Student: The target is a HAD hydrolase-like protein from Streptosporangiaceae, possibly just one domain of it, and the design is an 87-residue minibinder.

Target: MSKSYLIGDRSSDIAAARAAGVRPILVRTGDGRTTEQAWGDAPACRVVDDLVAAAVEVVGGCSTGRRCTDSAL

Starting design: SSSSSSSKYFALLGKDEKDDRYIAAVANDDKIIILFSGSKDEVEKAAKILAKKYSKEEFKKKAEKAKELLKKIGKDLDDPVIVAFDD

Predicted starting complex, target first:
Amino acid sequence: MSKSYLIGDRSSDIAAARAAGVRPILVRTGDGRTTEQAWGDAPACRVVDDLVAAAVEVVGGCSTGRRCTDSAL
Amino acid sequence: SSSSSSSKYFALLGKDEKDDRYIAAVANDDKIIILFSGSKDEVEKAAKILAKKYSKEEFKKKAEKAKELLKKIGKDLDDPVIVAFDD
Repeated sequence: MSKSYLIGDRSSDIAAARAAGVRPILVRTGDGRTTEQAWGDAPACRVVDDLVAAAVEVVGGCSTGRRCTDSAL
Repeated sequence: SSSSSSSKYFALLGKDEKDDRYIAAVANDDKIIILFSGSKDEVEKAAKILAKKYSKEEFKKKAEKAKELLKKIGKDLDDPVIVAFDD
């Protein structure tokens, strides 16, 4: 769960990641904008602009993995 | 560590015919990062950012783990290949 990532552009990708215990990220490229729009105001996971942005976030992930928002502190 | 060593950035690359997309997997220590995109170029760009240098032998072991994870998520790639990003 805190180990692996799946970065995809469709809700089926996100669902498969969750079923396998893999952390999902949605990108807006490809089908991602359509997927994000279909979720509306209930996003199923973290959304970033493209694969490169997702890759940078994953590489630079902090030890907390953003377990809570800064507003909770 | 002058190294012109033979370590390279590697990724496992394949295509998901069901969804008509490229899939790549990279290893970063114990983590596998799986990337989906309709653009092979985007998959390879992201893989370069995420990949760590390994010998080819070491990456092959990581690639077997990546294939197992892909099967777990329902993606059984036909003939995936190991690609290198450094000449």

How does the design sit?

Tutor: All structures and binding effects here are predictions, however plausible, and none is measured. The binder's third strand pairs with the target's strand at Y5 and I7. Its first helix lies against target L51 to V59, and its second covers target L6, A16 and V22. Binder D19 and R21 form salt bridges with target R10 and with D9 and D13, respectively. Each trial mutates the best binder so far, the template.

Student: What happens in the first trial, with V43I, A46E and I49D?

Tutor: Predicted binding is greatly reduced. All three lie in the first helix. I49 rests on target V52, A55 and V56, whereas aspartate finds no steady partner. E46 still meets target L51, and I43 makes no lasting contact. Placing two charges against a hydrophobic surface is the likely cost.

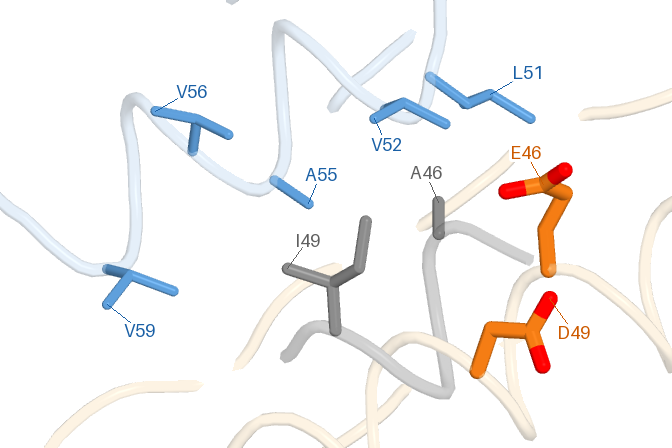
A46E and I49D near target L51, V52, A55 and V56, with old side chains gray, new ones orange and target residues blue. Each close-up shows one of several predicted models, with close polar atoms joined by dashes; the text counts only contacts that most of the models share.

Student: And I32Y, S37L and I49V?

Tutor: Predicted binding is essentially unchanged, so the template stays. Valine at 49 keeps only target A55 but remains hydrophobic. The strand pairing shifts: binder I33 takes over the backbone hydrogen bonds of position 32, Y32 leans on target K3, and L37 bonds to target I7.

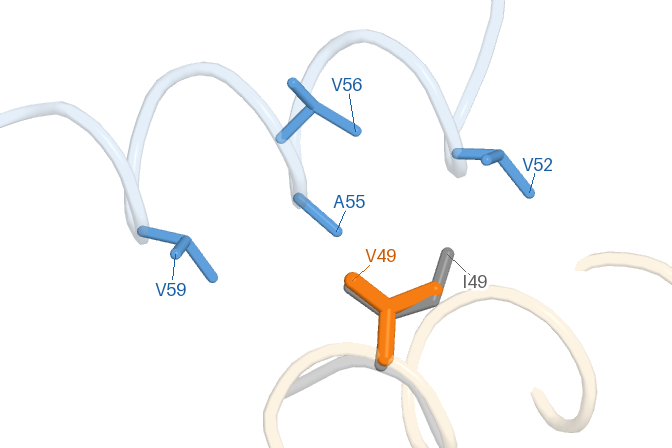
I49V beside target V52, A55 and V56.

Student: What about K31E, I34G and E42K?

Tutor: That is a far poorer predicted binder. I34, in the middle of the pairing strand, hydrogen-bonds to target Y5 and I7 and contacts L6. Glycine loses all of this, probably because it is flexible and has no side chain. Positions 31 and 42 keep similar contacts despite their reversed charges.

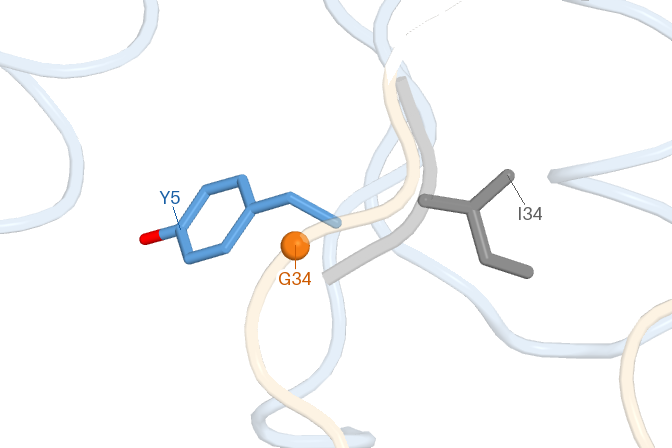
I34G near target Y5, with the old binder laid onto the new pose.

Student: How do D19S, K31T and I73V fare?

Tutor: They leave predicted binding about the same. Serine in the loop gives up the salt bridge to target R10, but also removes a negative charge near target D13, which may compensate. T31 adds a hydrogen bond to the backbone of target K3, and V73 still covers target L6 and A16.

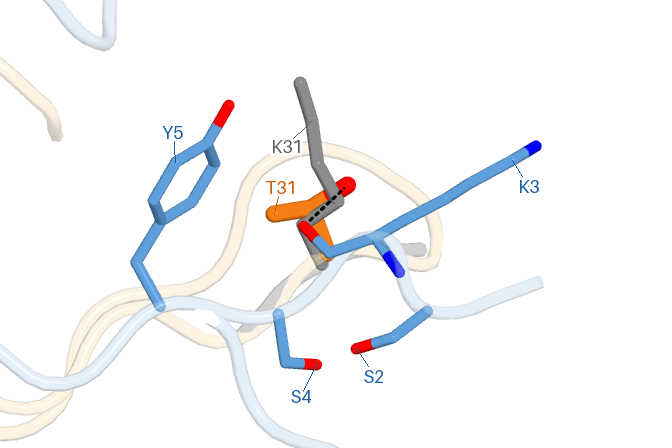
K31T beside target K3 and Y5.

Student: Next, E42D, L50A and K62R?

Tutor: Expected affinity hardly moves. Alanine at 50 keeps target A55 and lets go of V58 and V59, while binder I33 picks up V58. The leucine therefore seems dispensable. D42 only grazes the target, and position 62 stays clear of it.

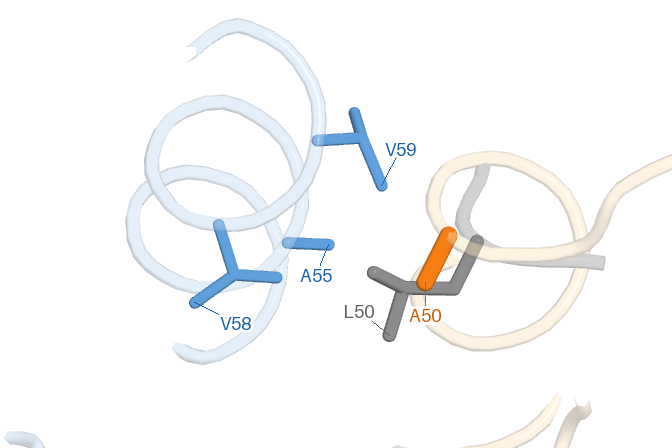
L50A facing target A55, V58 and V59.

Student: What do I32M, I34V and I73Y do?

Tutor: They are expected to reduce affinity. Both strand positions keep their backbone bonds. In the second helix, Y73 trades target A16 for A20 and V22, and binder L69 loses V22. The ring may be too bulky there, though the trial does not isolate it.

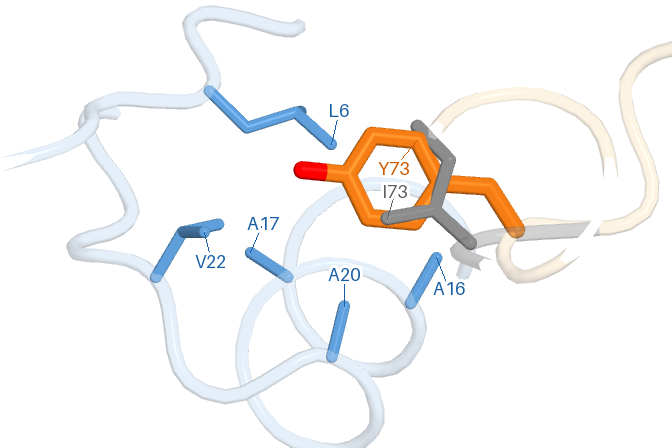
I73Y among target L6, A16, A20 and V22.

Student: And I32Y with I33V and L69Y?

Tutor: Predicted binding is sharply reduced. Yet Y32 keeps its backbone bonds, V33 still meets target Y5 and I7, and Y69 adds target S4 to V22. Binder I49 slips off target V52, but the contacts do not explain so large a drop.

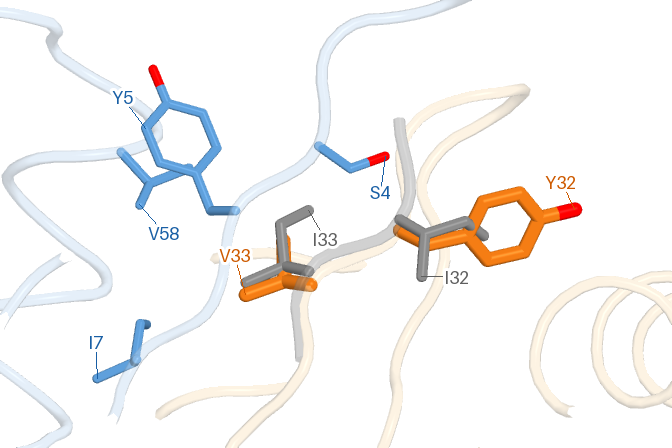
I33V and I32Y near target S4, Y5 and I7.

Student: What of I32E, L50M and I73V?

Tutor: The design is level with the template by the score. M50 and V73 preserve the old hydrophobic contacts. E32 drifts from the target strand, and binder I33 again inherits its hydrogen bonds, suggesting that the pairing can slide by a residue.

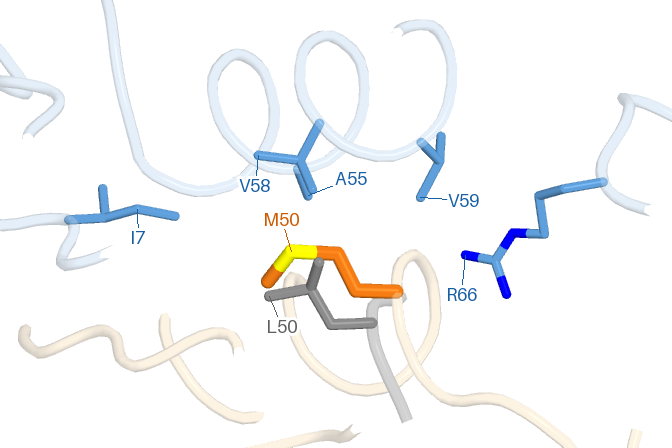
L50M against target A55, V58 and V59.

Student: Suppose we take D19W, I32L and I33Y?

Tutor: Predicted binding is again about unchanged. W19 lies against target R10 without a salt bridge, so that charge pair looks optional. L32 retains the strand pairing and reaches target M1, while Y33 keeps target Y5 and exchanges I7 for V58.

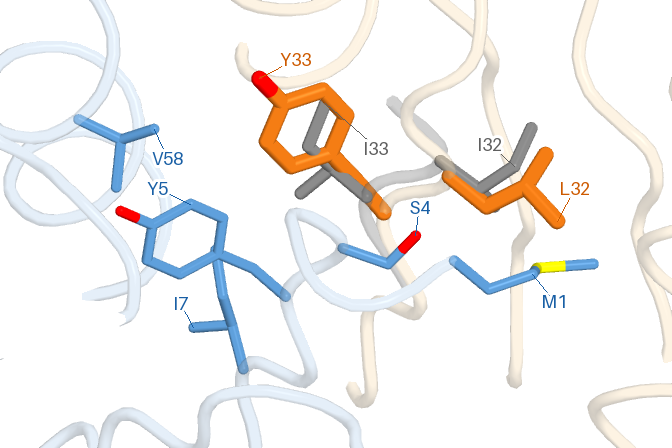
I32L and I33Y near target M1, Y5, I7 and V58.

Student: How about K31V, F36I and L50A?

Tutor: Predicted binding is improved, and this becomes the template. V31 moves from target K3 to Y5. I36 keeps target L6 and the backbone bond to I7 but leaves G8 and D13, and binder K75 now forms a salt bridge with D13. A50 withdraws as binder I33 gains target V58. Valine and isoleucine both favor strands, which may help, but no single mutation can be credited.

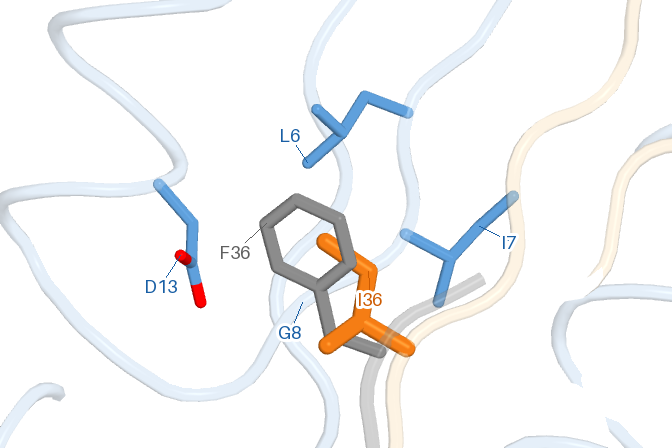
F36I beside target L6, I7, G8 and D13.

Student: From there, what do D19Y, I32V and I49W give?

Tutor: A poorer predicted binder. Tryptophan keeps target A55 and V56 but loses V52, and may be too large for this spot between helices. Y19 gives up the salt bridge to target R10, and binder R21 loses its own to D13. V32 pairs as before.

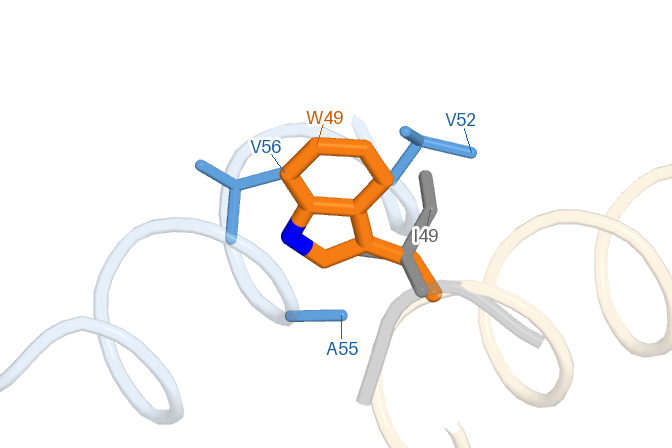
W49 of the I49W mutation near target V52, A55 and V56.

Student: And I33L, E42P and A46H?

Tutor: The result is inferior by the score, even though L33 adds target I7 and H46 adds target V52. Binder D19 loses its salt bridge. Proline could disturb the first helix, and histidine may sit poorly against the nonpolar target L51.

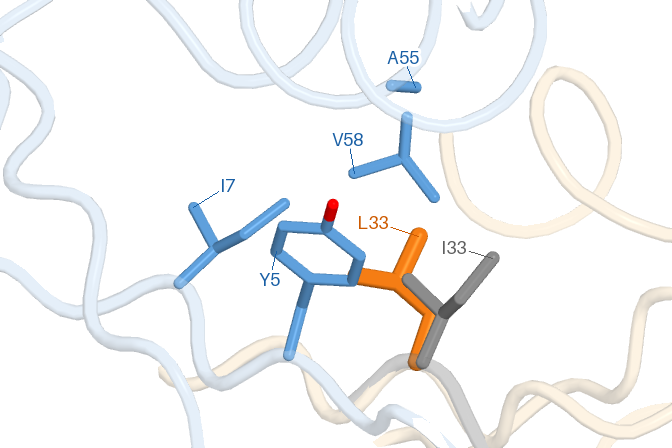
I33L among target Y5, I7 and V58.

Student: What follows from D30E, A46N and K72H?

Tutor: They are expected to reduce affinity greatly. Loop residue E30 gains a backbone bond to target K3, while binder I32 loses its bond to S4 and I49 leaves V52. H72 keeps target A20, and N46 keeps L51. Every larger, polar replacement for A46 has come in a poorer predicted binder, which suggests a preference for alanine, though other mutations always came along.

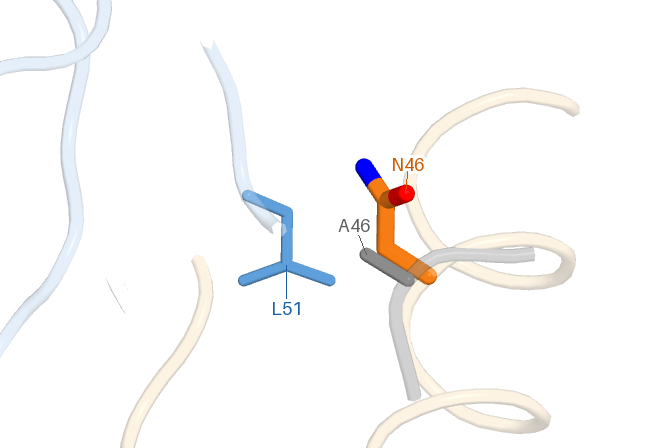
A46N near target L51, with the old binder laid onto the new pose.

Student: What about S7L, D19S and I73V?

Tutor: This is a better predicted binder and the new template. L7, in a binder loop, has no steady contact. S19 sheds both the salt bridge to target R10 and the like charge near D13. V73 holds target L6 and A16 but releases V22. The last two mutations appeared together in a neutral trial, so the gain may depend on L7 or the changed template; the contacts do not settle it.

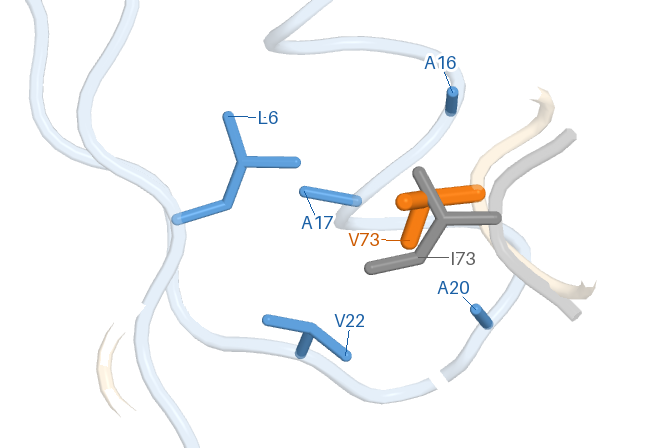
I73V near target L6, A16 and V22.

Student: And V31K, L35V and A50L?

Tutor: Predicted binding is practically unchanged, and the template stands. K31 turns from target Y5 to S2 and K3, and L50 regains target V58 as binder I33 loses it. V35 keeps target I7 and L51. Restoring the two starting residues with little effect hints that F36I mattered in the earlier gain.

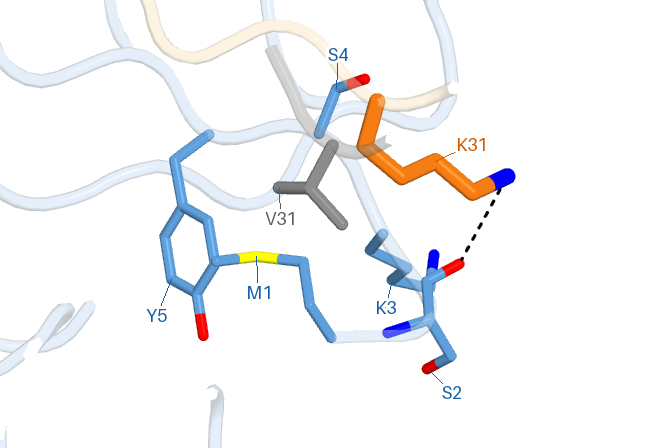
V31K beside target S2, K3 and Y5.

Student: What happens with I36M, A50V and V73M?

Tutor: Predicted binding is reduced. M36 adds target D13, V50 settles on A55, and M73 extends to A17 and A20, while binder V31 loses target Y5. Wider contact need not help: flexible methionines may fit less well than compact, branched side chains.

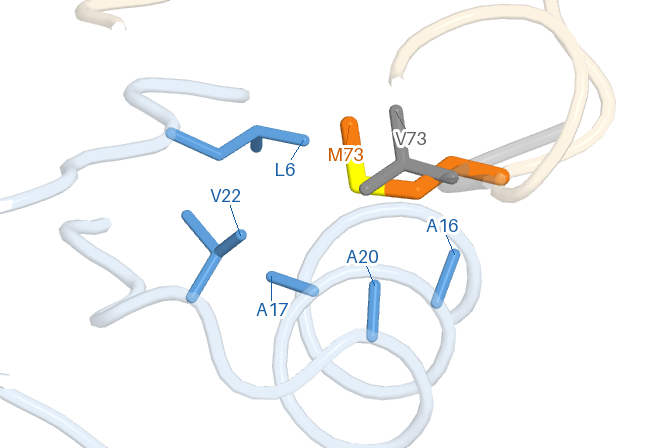
V73M among target L6, A16, A17 and A20.

Student: Which design is best overall?

Tutor: The one carrying S7L, D19S, K31V, F36I, L50A and I73V. It is a better predicted binder than the start, with a confidently modelled interface.

Final design: SSSSSSLKYFALLGKDEKSDRYIAAVANDDVIIILISGSKDEVEKAAKIAAKKYSKEEFKKKAEKAKELLKKVGKDLDDPVIVAFDD

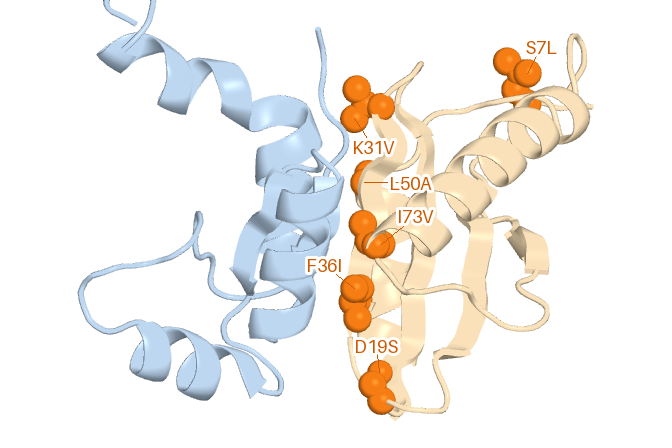
The final complex, with the target pale blue, the binder pale orange and side chains that differ from the start as orange spheres.

Student: So what does this target want from a binder?

Tutor: The predictions favor a strand at binder positions 32 to 36 paired with target Y5 and I7, with isoleucine at 34 and 36 covering target L6. Against the target's L51 to V56, they favor alanine at 46 and a medium hydrophobic side chain at 49. Valine or isoleucine at 73 suits target L6 and A16, with L69 on V22 and the positive R21 and K75 facing the target's aspartates. Positions 19, 31 and 50 seem more forgiving. Since the mutations came in groups, the warnings are inferences: avoid glycine at 34, larger polar residues at 46, charge or great bulk at 49, and long or aromatic side chains at 73.